Biochemist: A cysteine, the only one in the target, sits in a loop at this site. The protein is a MobA-like NTP transferase domain-containing protein from Cytophagales, possibly just one domain of it.

The target sequence is MGESKQLLLIRGKPLLQHILEITLTAGTGEVVVVLGANEGAHRSLVESTNAQIVFNPHWESGIGSSIKAGLNYINKHLANSSAIIISVCDQPYLTSSHFKTLVNIYLTSHKKIVASSYKNILGVPALFDQALFEVLAKIDDSDGAKSVIKKHADDVVGVPFPFGDIDLDTREDYDTFNQ

Our 68-residue starting minibinder is QRARFAFRVNPELLEELTRWFRESSEEEREAVVEAFKEQFGVDIEFDEETGDLYFFYPGDVRNLIAVQ

Backbone model:
């Protein structure tokens, strides 16, 4: 597939729109979308929503640069943030209920990191208490949230995310999901 | 899962707790409100004029979607 996979239709809508709708519907806080490649096409999908938009001109450096750009925006414009949930738009089986579970576990477990668990790994979507913001702000551009999760294992609780490891990388994966 | 504290996703439990608040003394209401705040960080507000119960998660959790 030679076009942005975030624009591929999932049940009649682009993948980015699908994930954005799931995240907004969860009602777990204001949503900041950090755009990189194909910014113009992606922006048109996000502008009609209540989500905030950040363009990361350094997106080619890696996902860590986008995480840092989004966090900088949040620290500057969304004061008194107690935690952030970091997610990507590549996980078609994500649900609004999963976001609610992340927040509920954060509030009741007293852990500073609540990560998604799939295929014996911990990953995104993951919630980070504000105590981790300085750590997140200093990750390498090529790193992701997973590196912070690994380094802080004693302060992590996992929440099962069925099929969280699945990414729509091929036409065949896409066709299977849309059945 | 934590059904007692996930009232936003279970309308029947929300209705039952709302009814309890309407019928409870102010002392009983305040004890429950304080317990939720202390144990779970959830604010509960009871509107005595409408009889409605509202749950507020910490409103300062943010969602960062990183699009590549």
């Amino acid at each position: 597939m030679g076009e942005s996979k975030q624009l591929l239709l999932i049940r009649g809508k682009p993948l980015l729109q699908h994930i954005l709708e799931i995240t907004l519907t969860a009602g777990t806080g204001e949503v900041v979308v950090v755009l990189g490649a194909n910014e113009g096409a992606h922006r048109s999908l996000v502008e009609s929503t209540n989500a905030q938009i950040v363009f990361n001109p350094h997106w080619e450096s890696g996902i860590g640069s986008s995480i840092k750009a989004g966090l900088n925006y949040i620290n500057k414009h969304l004061a008194n943030s107690s935690a952030i949930i970091i997610s990507v738009c590549d996980q078609p089986y994500l649900t609004s209920s999963h976001f609610k579970t992340l927040v509920n576990i954060y509030l009741t477990s007293h852990k500073k990191i609540v990560a998604s668990s799939y295929k014996n790994i911990l990953g995104v979507p993951a919630l980070f208490d504000q105590a981790l913001f300085e750590v997140l702000a200093k990750i390498d551009d090529s790193d992701g949230a997973k590196s912070v999760i690994k380094k802080h294992a004693d302060d992590v609780v996992g929440v099962p995310f069925p099929f969280g490891d699945i990414d729509l990388d091929t036409r065949e994966d896409y066709d299977t999901f849309n059945q | 899962q934590r059904a007692r504290f996930a009232f936003r996703v279970n309308p029947e439990l929300l209705e039952e707790l709302t009814r309890w608040f309407r019928e409870s003394s102010e002392e009983e209401r305040e004890a429950v409100v304080e317990a939720f705040k202390e144990q779970f960080g959830v604010d509960i507000e009871f509107d005595e004029e409408t009889g409605d119960l509202y749950f507020f998660y910490p409103g300062d959790v943010r969602n960062l979607i990183a699009v590549q």

Structural biologist: The structures are modeled, so every effect on binding is a prediction too. Mutations are always in the binder, and the residues they touch belong to the target. The best design so far is the baseline.

Biochemist: D60R changes a loop residue whose contacts are unknown, since the starting design cannot be placed reliably. Is it a stronger binder or a weaker one?

Structural biologist: Stronger, by prediction, and it becomes the baseline. The R60 backbone hydrogen-bonds to target N80 and S82. Losing a negative charge may help this loop settle, though backbone contacts cannot establish that.

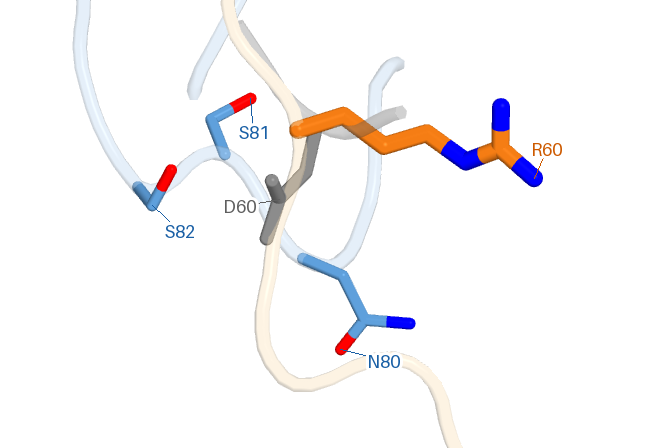
D60R near target N80, S81 and S82, with the old side chain gray, the new one orange and target residues blue. These views use one predicted model apiece and draw its polar contacts as dashes; some don't hold up in repeat predictions, and the text doesn't count them.

Biochemist: V67, in the binder's third strand, pairs backbones with V34 and rests against L35 and that cysteine, C89. Is V67K predicted to be the better binder?

Structural biologist: No, predicted worse, and its placement becomes uncertain. These nonpolar neighbors probably offer little to a charged lysine.

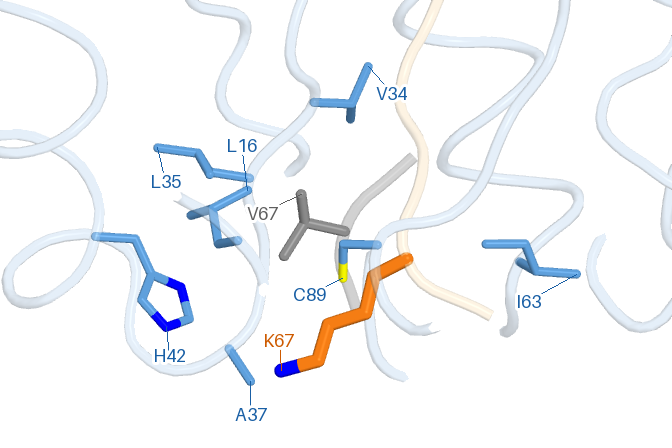
V67K among target V34, L35 and C89.

Biochemist: I65 contacts L20, T23, V31 and V33, and pairs backbones with V32 and V34. True or false: I65V costs some binding.

Structural biologist: False; predicted binding is retained, and the baseline stands. Valine keeps the pairing but only the V33 side-chain contact, while binder V67 gains Q6. A smaller branched hydrophobe apparently suffices.

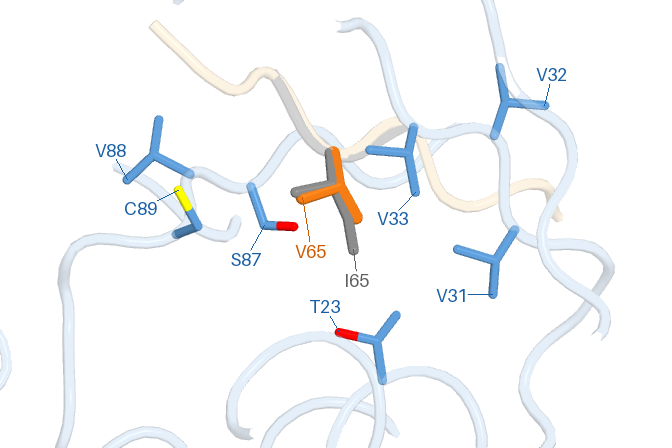
I65V beside target T23, V31, V32 and V33.

Biochemist: V61 leans on target I85. Does V61A improve complementarity?

Structural biologist: No, predicted binding worsens, and no dependable arrangement emerges. Alanine is probably too short to cover I85.

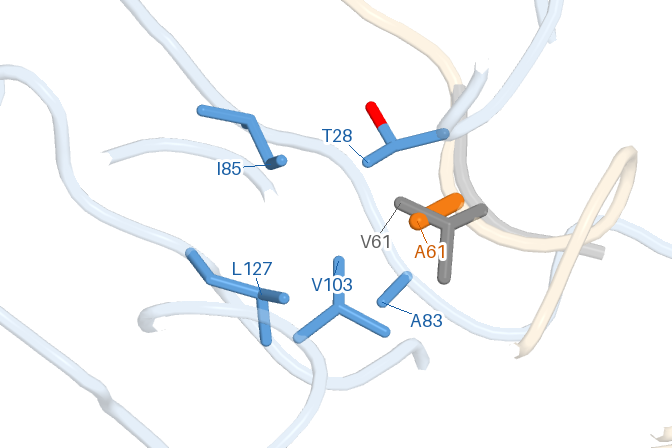
V61A near target A83, I85 and V103.

Biochemist: R4 sits in a loop with no consistent target contact. Is R4L predicted to strengthen or weaken binding?

Structural biologist: Predicted to weaken it, leaving the docking uncertain. The contacts don't explain why.

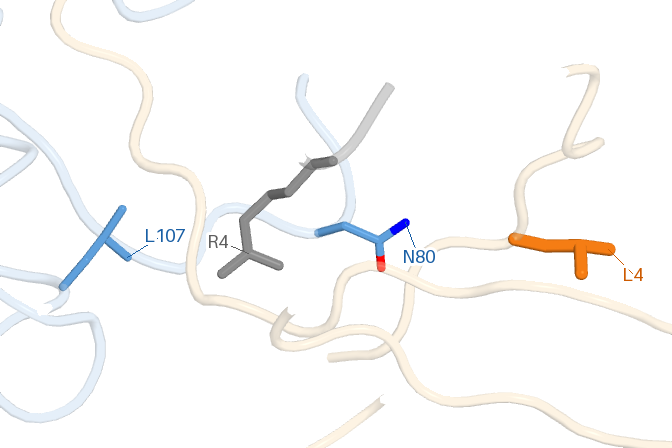
R4L near target N80 and L107, with the mutant overlaid on the earlier pose.

Biochemist: L64 nestles against V34, G70 and I74, and pairs backbones with I85 and S87. Does L64K improve or worsen binding?

Structural biologist: It worsens predicted binding greatly, and the model cannot settle on a placement. Burying a charge in that hydrophobic pocket is the likely cost.

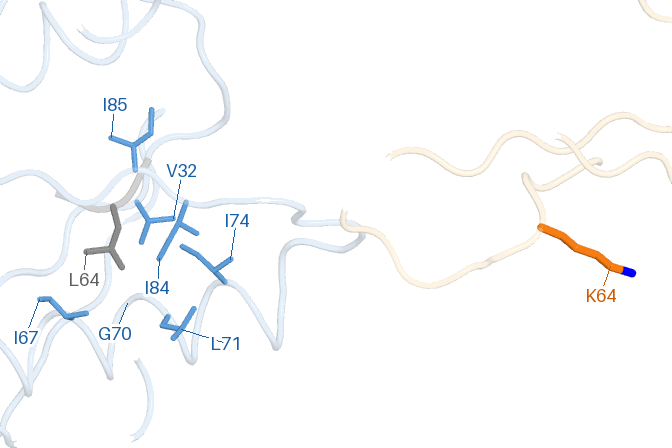
L64K among target I67, G70 and I74, with the mutant overlaid on the earlier pose.

Biochemist: N63 touches T23 and V31, hydrogen-bonds to T28 and the G29 and E30 backbones, and pairs with E30 and V32. Which describes N63F, stronger or weaker?

Structural biologist: Weaker in the prediction, with no trustworthy pose. Phenylalanine cannot make those side-chain hydrogen bonds and may crowd the target loop.

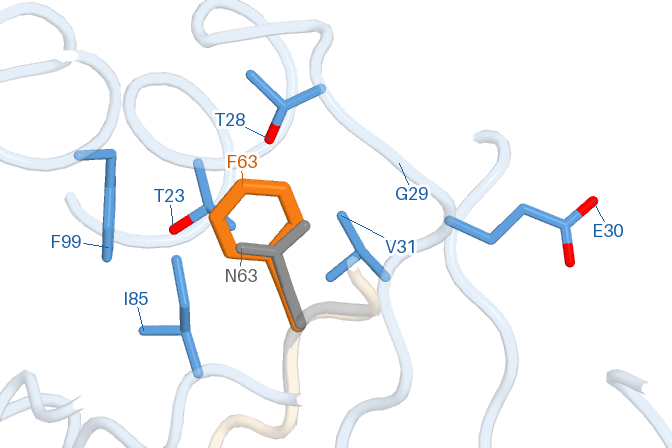
N63F beside target T28, G29, E30 and V31.

Biochemist: Y57, in a loop, only grazes N80. Is Y57Q predicted to be the better binder?

Structural biologist: Yes, predicted better, so it is carried forward. Q57 merely brushes T28, S82, V103 and L107. However, binder R8 now contacts Y106 and L107 and hydrogen-bonds to the Y106 backbone, while R60 loses its backbone pairing with N80. Removing the ring may let the binder reseat against that helix.

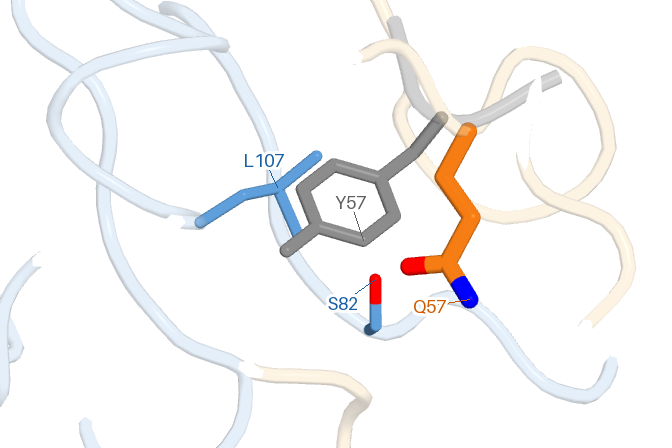
Y57Q near target S82 and L107, with the old binder overlaid on the new pose.

Biochemist: F55, in the second strand, lies against L107, and its backbone hydrogen-bonds to N104. True or false: F55L costs some binding.

Structural biologist: False; computed binding holds about level, so F55 stays. Leucine loses the L107 contact but keeps the hydrogen bond, suggesting that the ring contributes little.

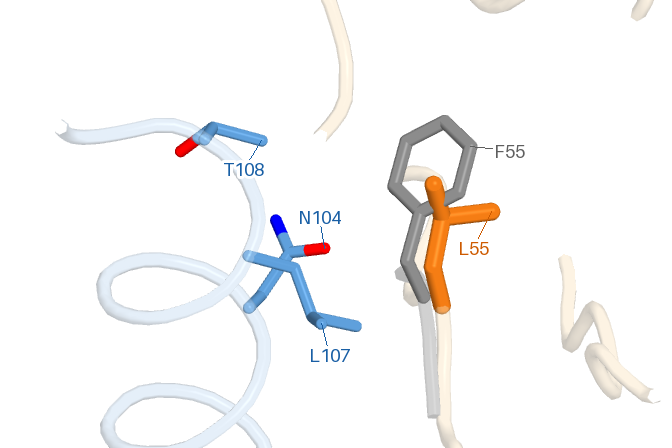
F55L beside target N104, L107 and T108.

Biochemist: V9 pairs backbones with L107, and L14, in the binder's first helix, touches T108. Do V9M and L14F together improve complementarity?

Structural biologist: Yes, predicted binding improves, and both join the baseline. M9 keeps the pairing, F14 reaches N104 as well as T108, and Q57 settles onto L107. Fuller coverage of the target helix may help, but neither mutation can be credited alone.

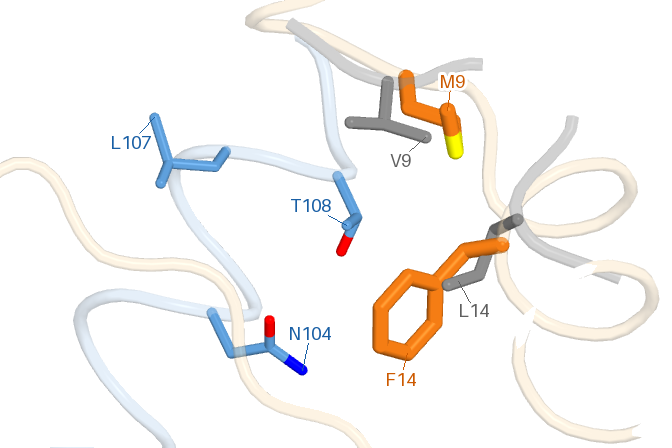
V9M and L14F near target N104, L107 and T108.

Biochemist: A6 is a loop residue without a lasting target contact. Is A6D predicted to strengthen or weaken binding?

Structural biologist: Predicted to strengthen it, and the baseline takes it on. Aspartate makes no lasting contact either, so the interface offers no explanation.

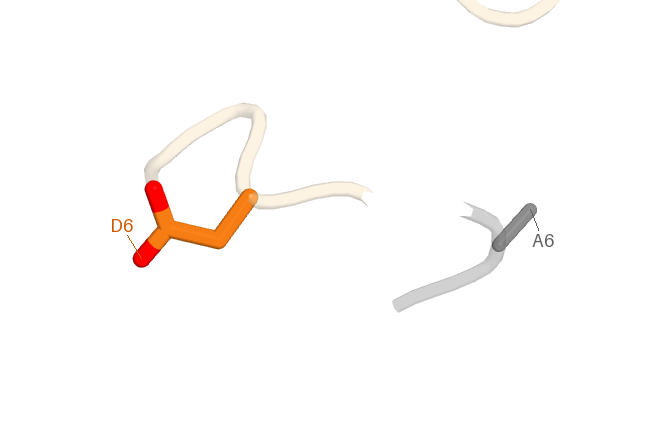
A6D, with the old binder overlaid on the new pose and no target residue close enough to draw.

Biochemist: The L53 backbone hydrogen-bonds to N104, and Q57 rests on L107. Does combining L53F with Q57L improve or worsen binding?

Structural biologist: It sharply worsens predicted binding. F53 has no persistent contact, and L57 moves to G27 and T28. Binder R8 loses Y106 and L107, while R4 picks up N104 and F5 meets L107 and T108. The binder seems to shift, and either mutation could be responsible.

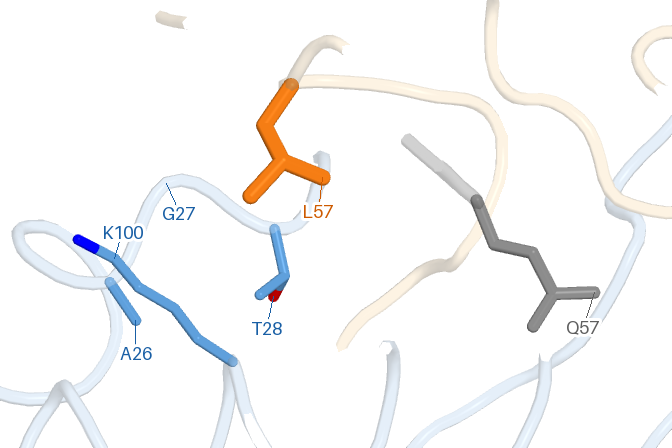
Q57L near target G27, T28 and K100, with the old binder overlaid on the new pose.

Biochemist: P11, in the first helix, skims T108, and N63 hydrogen-bonds to T28 and the G29 backbone. Is P11L with N63I stronger or weaker?

Structural biologist: Weaker, as modeled. L11 still only skims T108. I63 keeps the strand pairing and adds contacts with I85 and F99, but forfeits the side-chain hydrogen bonds. Binder V61 gains pairing with E30, while F14 loses N104, and F55 and Q57 lose L107. Together with N63F, this suggests a polar residue suits position 63, although P11L may contribute.

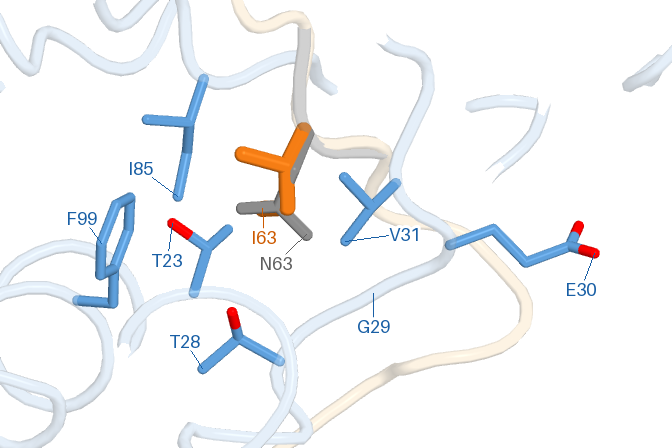
N63I among target T28, G29, I85 and F99.

Biochemist: Q68, at the binder's C-terminus, touches target I63. Is Q68N predicted to be the better binder?

Structural biologist: No, predicted comparable, so Q68 remains. The shorter amide still reaches I63, which probably explains the tolerance.

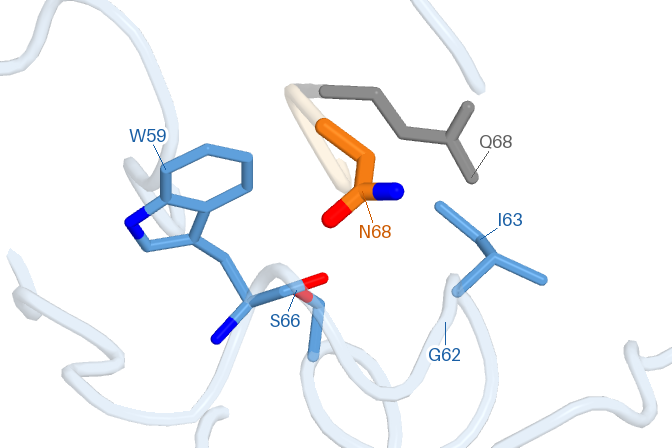
Q68N near target W59, I63 and S66.

Biochemist: Y54, in the second strand, lies against K100 and N104. True or false: Y54L costs some binding.

Structural biologist: True; much of the predicted binding is lost. L54 keeps no regular contact. Binder E45 also loses its salt bridge to K100, F14 loses N104, and F56 loses T28. The broad ring may brace this whole patch in a way leucine cannot.

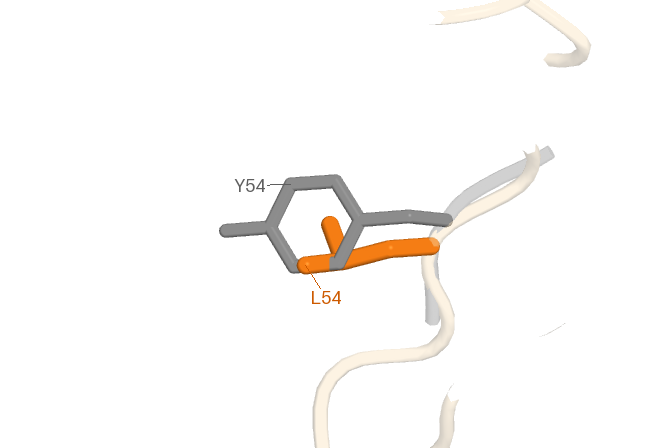
Y54L, with the old binder overlaid on the new pose and no target residue close enough to draw.

Biochemist: L53 has that backbone hydrogen bond to N104. Does L53V improve complementarity?

Structural biologist: No, predicted binding falls steeply. V53 scarcely reaches N104. Binder R8 loses a salt bridge to D129, F55 loses L107, and R60 loses a hydrogen bond to the N80 backbone. Since the L53F pair also fares badly, leucine's particular shape may help position this strand.

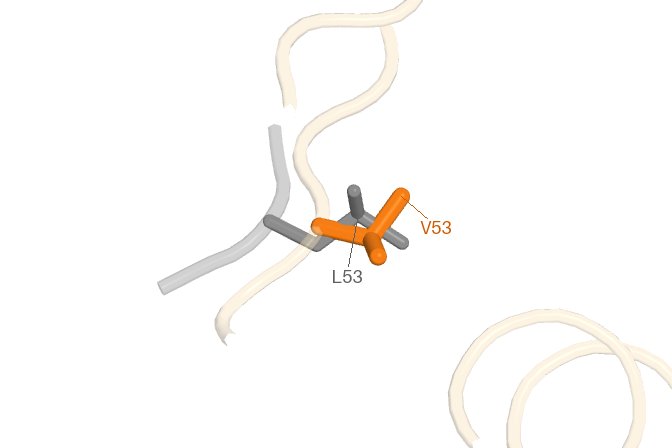
L53V, with no target residue close enough to draw.

Biochemist: Which design comes out best overall?

Structural biologist: The one carrying A6D, V9M, L14F, Y57Q and D60R. It is predicted to bind far better than the start, with a confidently modeled interface.

Its sequence is QRARFDFRMNPELFEELTRWFRESSEEEREAVVEAFKEQFGVDIEFDEETGDLYFFQPGRVRNLIAVQ

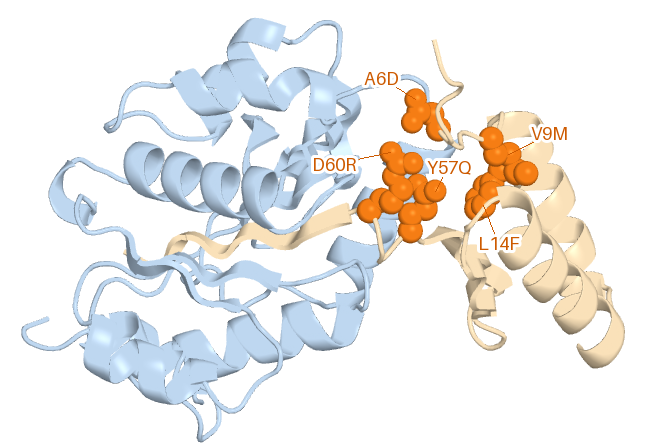
The final complex, with the target pale blue, the binder pale orange and side chains that differ from the start as orange spheres.

Biochemist: What does this target want from a binder?

Structural biologist: The predictions favor a strand, binder residues 61 to 67, that hydrogen-bonds to target backbone on both sides, along E30 to V34 and A83 to S87. It needs hydrophobic side chains at V61, L64 and V67, isoleucine or valine at 65, and probably a small polar residue at N63. The R60 loop adds hydrogen bonds at N80 and S82.

A second patch covers the target helix from K100 to T108. There the models favor L53, the ring of Y54, glutamine at 57, and M9 together with F14. Binder E45 and R8 form salt bridges with target K100 and D129. Positions 55 and 68 tolerate conservative changes, while R4 and D6 are preferred for reasons the contacts don't reveal.

The predictions argue against lysine at 64 or 67, alanine at 61, a bulky hydrophobe at 63, and replacing L53 or Y54, even with another hydrophobic residue.